# Nanobody edits against an HTH marR-type domain-containing protein

The target is an HTH marR-type domain-containing protein from an unclassified Sphingomonas.

Target sequence: MRIAESFREAPVMTYHRNLVQCRLFNTLSSIAEAGEPCPTNDGLAERLGCDPRAVARAFTELREQALIAVEPARTQRRVTIVASGKSTAVIVPAKRIRSRRKVSI

Starting nanobody, numbered sequentially: QVQLQESGGGLVQPGGSLRLSCAASGSVSSKDPMGWYRQAPGKQREPVAISAARIGPMYAEPVKGRFTISRDNAQNKVYLQMNSLKPEDTAVYYCWLTDAKTREASWGQGTQVTVSS

This is the structural model for those sequences.
Amino acid sequence: MRIAESFREAPVMTYHRNLVQCRLFNTLSSIAEAGEPCPTNDGLAERLGCDPRAVARAFTELREQALIAVEPARTQRRVTIVASGKSTAVIVPAKRIRSRRKVSI
Amino acid sequence: QVQLQESGGGLVQPGGSLRLSCAASGSVSSKDPMGWYRQAPGKQREPVAISAARIGPMYAEPVKGRFTISRDNAQNKVYLQMNSLKPEDTAVYYCWLTDAKTREASWGQGTQVTVSS
């Protein structure tokens, strides 16, 4: 019977291939609702458990689909969720842990 | 100019199902994202499910696996099939659409979903 295998492979279930995009959108929506600053791609990648290039690709897809708008703001960015009109905060100085190259030999 | 009309809300017991519908009229393109937000009493409005042209459907984590969004581009309708409903799903559900070119959003009036025993 072919039906069970066809249902498991149905193209309508492509949201699994969009997992980073979905998680990124949900994360950005929550940040915008709270009025918090948008993290860097590295910070988002840590939250989402993926590499930063996947975050960058997901950002591009969300922007091209008119789901978010991205505006530069000083050294950061303002992300607006198009549907709600809510935006992430503009420039709150991020606490930077001084990056020190520690090489253990 | 886009108008959105939701239907299908109501009262349902936990574990039950509802199907929400939203009809869009006016200047609507199949490239315009459509979807559902919800707002529970005392909480922020949150996205639930989104249908966009070049990416697959997206779902909020609490509803993933229980809710299914579908879209009829010929009729400019979007649907939300809600299964295994929980009291936490109680909210006003809003249909929305974003004009893909102008990035202006349109919202329906909302439909109440109440999940209570």

Nothing here is measured: all structures and effects on binding are a model's predictions.

## Ala53→Pro/Gly56→Asn

With Ala53→Pro/Gly56→Asn in CDR2, predicted binding is essentially unchanged. Asn56 rests against target Asn18, but binder positions 53 and 54 lose their backbone hydrogen bonds to target Gln65, and Ile55 loses contact with it. Gain and loss may offset each other. The starting design is kept.

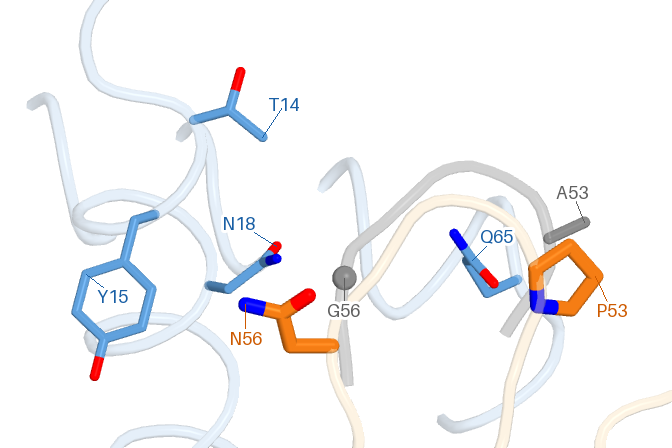
Ala53→Pro/Gly56→Asn near target Asn18 and Gln65, with old side chains gray, new ones orange and target residues blue. Here and below, any dashes link polar atoms that lie close in one sampled model; the text follows the consensus of the predictions, so the two can differ.

## Gly56→Ser/Arg103→Leu

Computed binding goes up with Gly56→Ser/Arg103→Leu, which becomes the best design so far. In CDR3, Leu103 keeps the contact with target Ala66 but gives up arginine's hydrogen bonds to the backbone of target Arg63 and Ile68. Ser56 only grazes target Asn18. These contacts do not explain the gain.

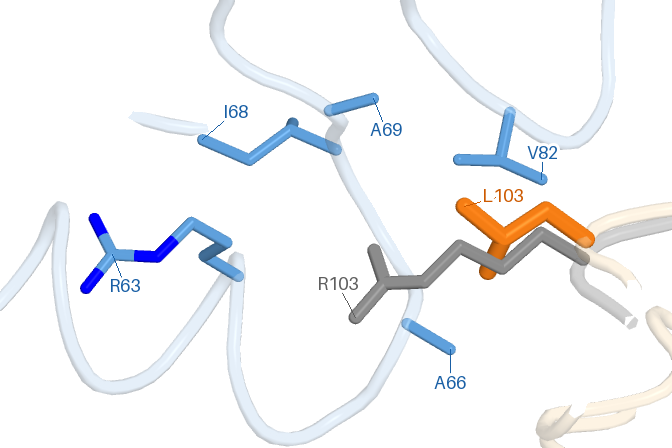
Arg103→Leu beside target Arg63, Ala66 and Ile68.

## Arg54→Leu/Ile55→Val

The CDR2 mutant Arg54→Leu/Ile55→Val has weaker predicted binding and is dropped. Leu54 still touches target Gln65 but lacks the backbone hydrogen bond, while the shorter Val55 scarcely reaches target Gln21 and Gln65, both contacted by isoleucine. Either loss could loosen the loop's hold on these two helices.

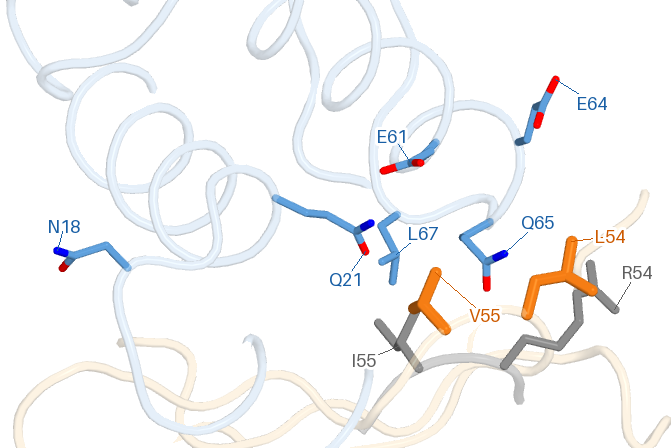
Arg54→Leu/Ile55→Val with target Gln21, Glu64 and Gln65.

## Pro33→Leu/Leu103→Tyr

The modelled interface deteriorates sharply with Pro33→Leu/Leu103→Tyr, and the pair is discarded. Beforehand, Pro33 in CDR1 lies against target Ala66 and Leu67, and Leu103 against that same alanine. The mutant cannot be placed reliably, so its contacts offer no explanation.

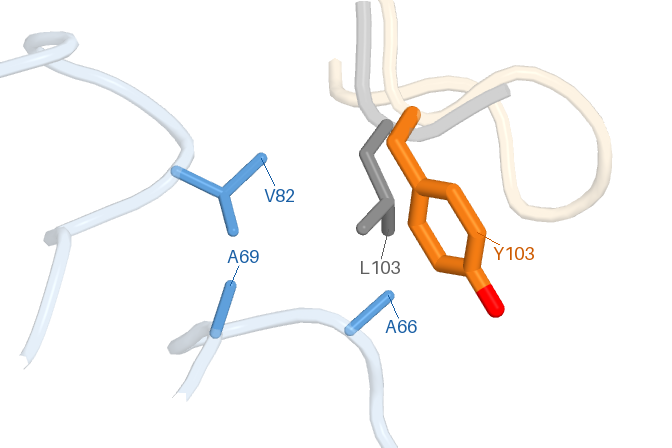
Leu103→Tyr, overlaid on the earlier design's pose, near target Ala66, Ala69 and Val82.

## Ala52→Thr/Arg54→Tyr

Predicted binding is much weaker for Ala52→Thr/Arg54→Tyr, which is not kept. Both CDR2 residues still touch target Gln65, and Thr52 adds a hydrogen bond to it, but the backbone bonds from binder positions 53 and 54 disappear. The new bond seems a poor substitute for the original backbone arrangement.

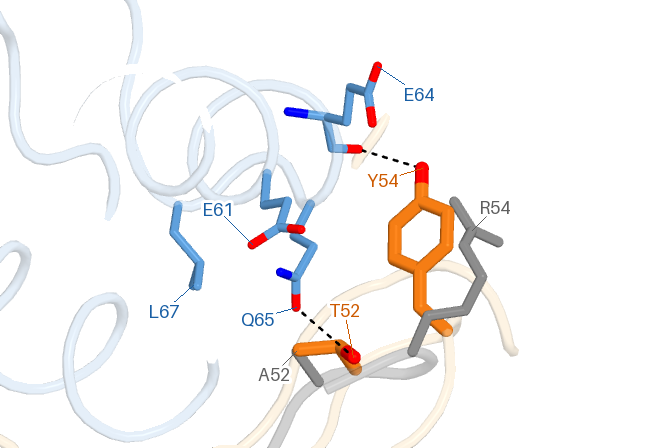
Ala52→Thr/Arg54→Tyr beside target Glu64, Gln65 and Leu67.

## Met58→Phe/Thr98→Trp

Met58→Phe/Thr98→Trp sends computed binding far down and is set aside. Met58 in CDR2 nestles among target Gln21, Cys22, Phe25 and Leu62, while Thr98 in CDR3 meets target Val82. No dependable arrangement emerges for the mutant. A rigid aromatic ring may be too bulky at either site.

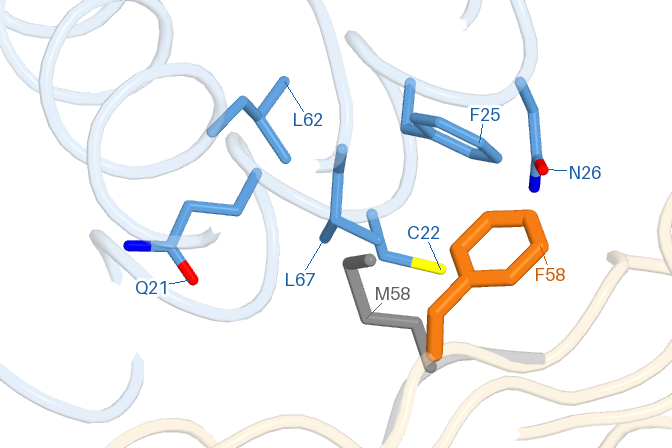
Met58→Phe, superimposed on the earlier design's pose, among target Gln21, Cys22, Phe25 and Leu62.

## Ile55→Met/Ala100→Lys

The modelled interface improves with Ile55→Met/Ala100→Lys, and both edits are carried forward. Met55 retains target Gln21 and Gln65 and also reaches Leu67. In CDR3, Lys100 lies along target Gln65 and Ala66, where alanine only brushed the latter. The reach of these flexible side chains plausibly outweighs two losses: binder Pro33's contact with target Ala66 and binder Arg54's backbone bond to target Gln65.

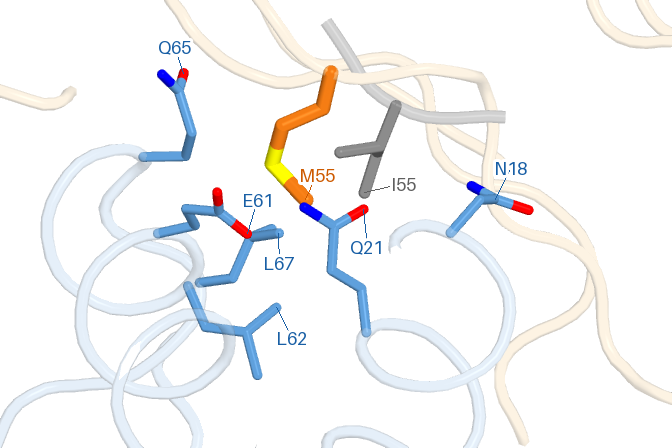
Ile55→Met with target Gln21, Gln65 and Leu67.

## Thr98→Val/Leu103→Tyr

Thr98→Val/Leu103→Tyr gives stronger predicted binding and becomes the best design so far. Val98 keeps target Val82 and exchanges Ala66 for Ala83. Tyr103 extends beyond target Ala66 to Ala69 and Val82, and hydrogen-bonds to the Arg63 backbone. Framework Tyr37 shifts from target Ala83 to Ser84. Fuller coverage of this nonpolar patch probably helps. Since tyrosine is accommodated here, Pro33→Leu is the likelier cause of the earlier Pro33→Leu/Leu103→Tyr decline.

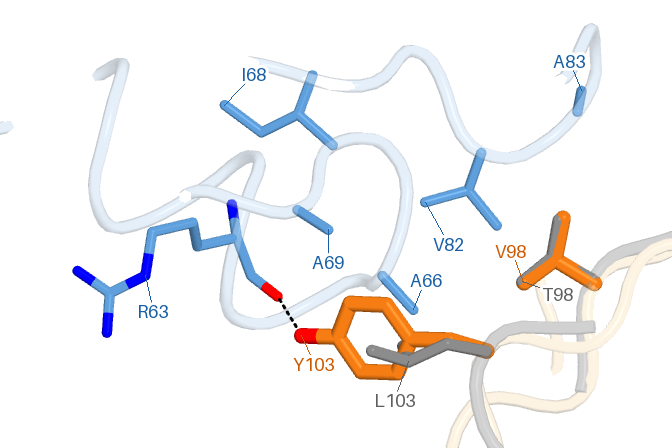
Thr98→Val/Leu103→Tyr near target Arg63, Ala69, Val82 and Ala83, with the old binder laid onto the new pose.

## Tyr59→Phe/Tyr103→Ser

Computed binding holds about level with Tyr59→Phe/Tyr103→Ser, so neither edit is adopted. Ser103 gives up tyrosine's hydrogen bond and nearly all its packing, and Lys100 leaves target Ala66. In CDR2, position 59 goes from a marginal contact to a backbone hydrogen bond with target Asn26, which may compensate.

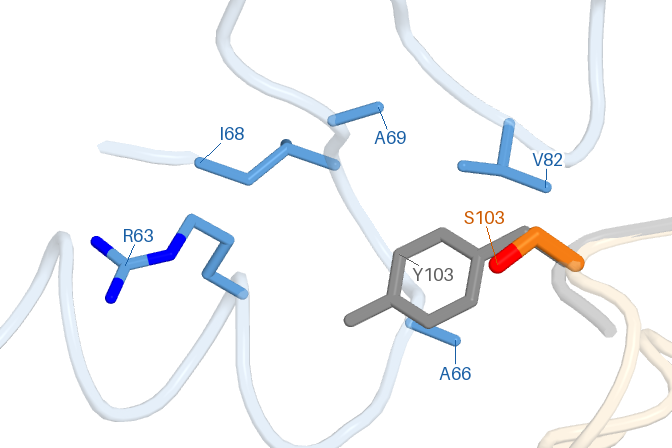
Tyr103→Ser beside target Arg63, Ala66, Ala69 and Val82.

## Ile50→Val/Met58→Leu

Predicted binding is stronger with Ile50→Val/Met58→Leu in CDR2, now the best design so far. Val50 preserves the contacts with target Phe25 and Leu67. Leu58 keeps target Gln21, Cys22 and Phe25 but loses Leu62, while framework Pro47 gains target Ser29. Shorter hydrophobic side chains may let the binder settle closer to the helix bearing Phe25, though neither edit is tested alone.

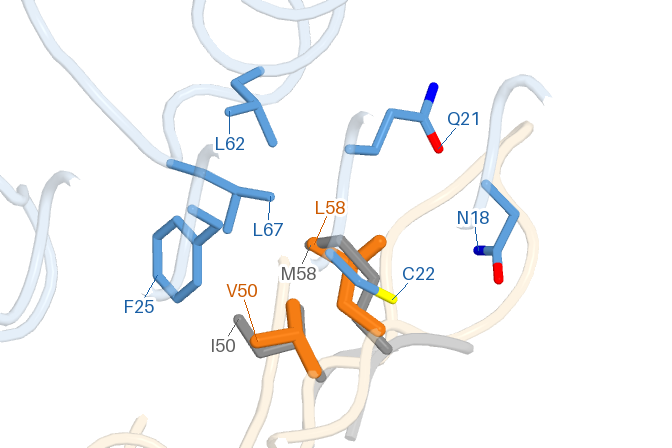
Ile50→Val/Met58→Leu among target Gln21, Cys22, Phe25 and Leu67.

## Tyr103→Ser/Ala105→Leu

With Tyr103→Ser/Ala105→Leu in CDR3, computed binding goes down steeply, and the mutant is dropped. Serine largely vacates target Ala66, Ala69 and Val82, while Leu105 touches only target Ala83, as alanine did. Binder Pro47, Val98 and Lys100 lose target Ser29, Ala83 and Ala66, respectively. Because Ser103 was tolerated in another pairing, Leu105 may be wedging the surfaces apart.

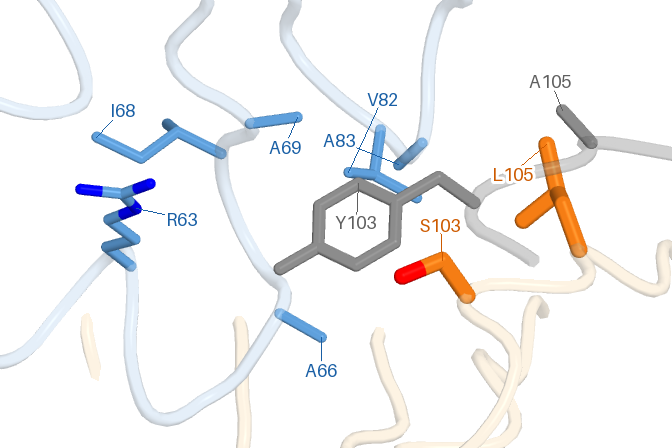
Tyr103→Ser/Ala105→Leu with target Ala66, Ala69, Val82 and Ala83.

## Val50→Met/Tyr103→Trp

The modelled interface deteriorates greatly with Val50→Met/Tyr103→Trp, which is not retained. Both positions keep their partners, and Trp103 adds target Arg63. However, binder Leu58 parts from target Phe25, and binder Lys100 from target Ala66, suggesting that the added bulk displaces neighbours.

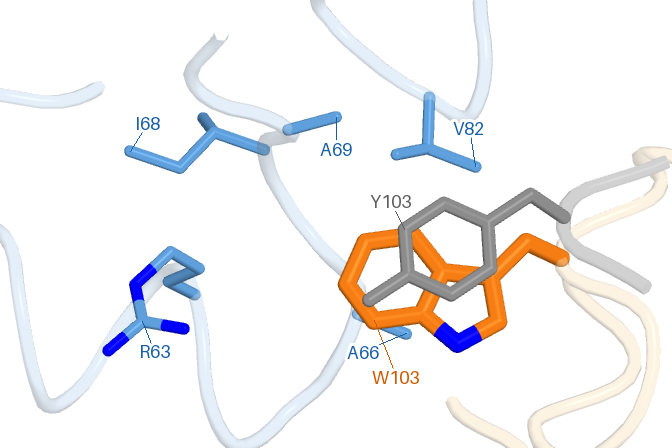
Tyr103→Trp near target Arg63, Ala66, Ala69 and Val82.

## Ser56→Met/Tyr103→Val

Ser56→Met/Tyr103→Val leaves predicted binding about the same, and the best design so far stands. Met56 keeps the packing and backbone bond that serine now makes with target Asn18, and adds Thr14 and Tyr15. Val103 retains only target Val82, while binder Val98 replaces Lys100 against target Ala66. Gains in CDR2 may balance losses in CDR3.

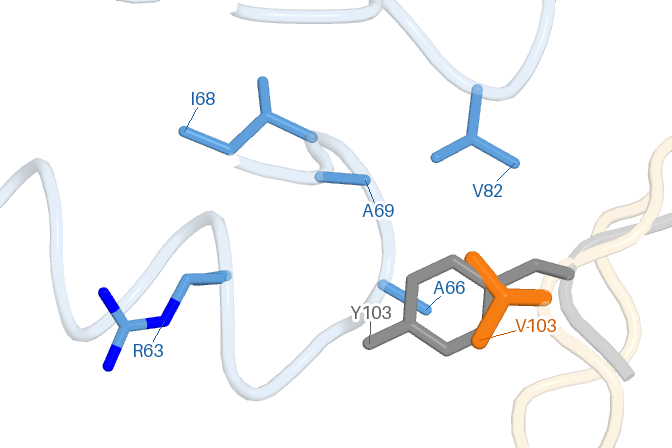
Tyr103→Val beside target Ala66, Ala69 and Val82.

## Pro33→His/Val50→Phe

For Pro33→His/Val50→Phe, predicted binding is far weaker, and both edits are discarded. Binder Pro33 and Val50 converge on target Leu67, with Val50 also meeting target Phe25. The mutant's placement is too uncertain to assign contacts, so crowding by the larger rings is only a possibility.

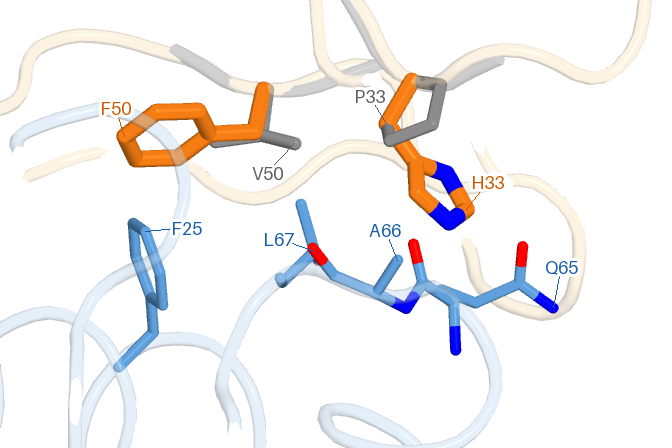
Pro33→His/Val50→Phe, overlaid on the earlier design's pose, near target Phe25 and Leu67.

## Ala53→Val/Pro57→Tyr

Computed binding goes down heavily with Ala53→Val/Pro57→Tyr, which is rejected. The backbone hydrogen bonds from these positions to target Gln65 and Asn18 vanish, and Tyr57 finds no lasting partner. Bonds present in the best design so far from binder Tyr59 to target Asn26, and binder Lys100 to target Gln65, also go. Small alanine and rigid proline may help maintain the shape of CDR2.

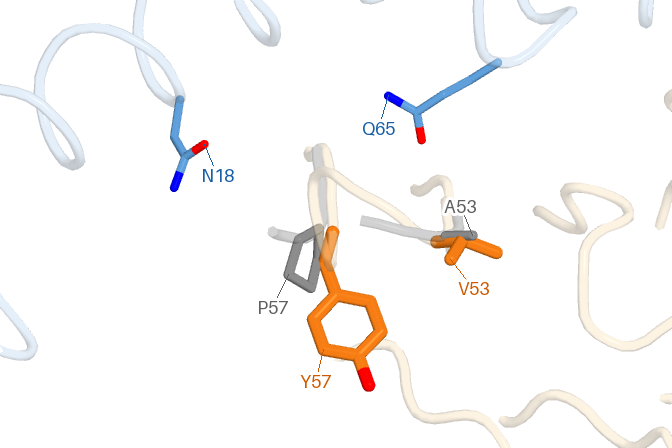
Ala53→Val/Pro57→Tyr with target Asn18 and Gln65.

## Ala52→Val/Ser56→Leu

The modelled interface is comparable with Ala52→Val/Ser56→Leu, and the edits are not carried forward. Val52 adds target Leu67 to its Gln65 contact. Leu56 preserves the interactions with target Asn18 and reaches Thr14 and Tyr15. As with methionine at 56, the extra contact brings no evident net benefit.

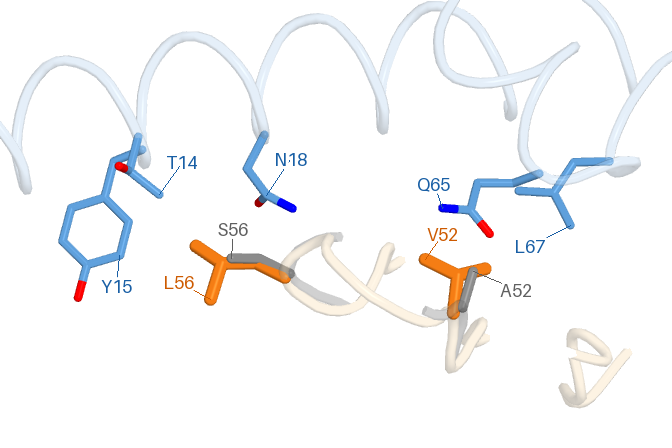
Ala52→Val/Ser56→Leu near target Thr14, Tyr15, Asn18, Gln65 and Leu67.

## The final design and what the predictions favor

The best design overall is the one reached with Ile50→Val/Met58→Leu. Relative to the start it carries Ile50→Val/Ile55→Met/Gly56→Ser/Met58→Leu/Thr98→Val/Ala100→Lys/Arg103→Tyr. Its predicted binding is far stronger, and its interface is modelled with confidence.

Final sequence: QVQLQESGGGLVQPGGSLRLSCAASGSVSSKDPMGWYRQAPGKQREPVAVSAARMSPLYAEPVKGRFTISRDNAQNKVYLQMNSLKPEDTAVYYCWLVDKKTYEASWGQGTQVTVSS

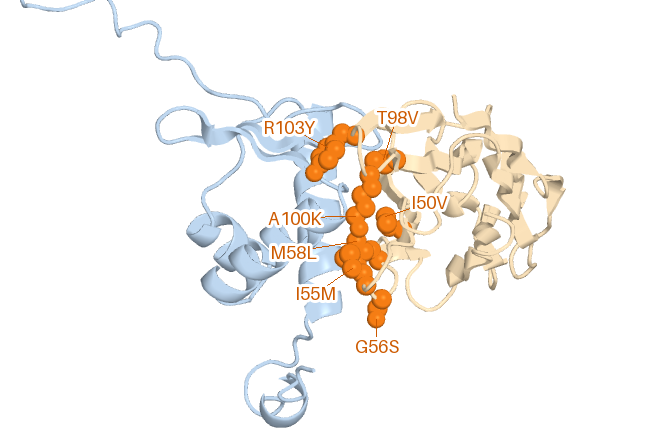
The final complex, with the target pale blue, the binder pale orange and side chains that differ from the start as orange spheres.

The predictions favor compact nonpolar side chains against target Phe25 and Leu67, supplied by binder Pro33, Val50 and Leu58. The target's Val82–Ser84 loop is covered by binder Val98 and Ala105, along with the aromatic Tyr37, Trp96 and Trp107, which are never varied. Long, flexible residues appear to suit binder positions 55 and 100, beside target Gln65. Binder Tyr103 spans target Ala66, Ala69 and Val82, although smaller residues are tolerated there in some pairings.

The predictions also favor a CDR2 shape that keeps backbone hydrogen bonds from Ala53 to target Gln65, from Ser56 and Pro57 to target Asn18, and from Tyr59 to target Asn26. Position 56 accepts several side chains, and serine suffices.

Because all edits come in pairs, the cautions are inferences. The modelled results argue against added bulk at binder positions 33, 50 and 105, aromatic rings at 57, 58 and 98, and replacing Arg54 or shortening residue 55.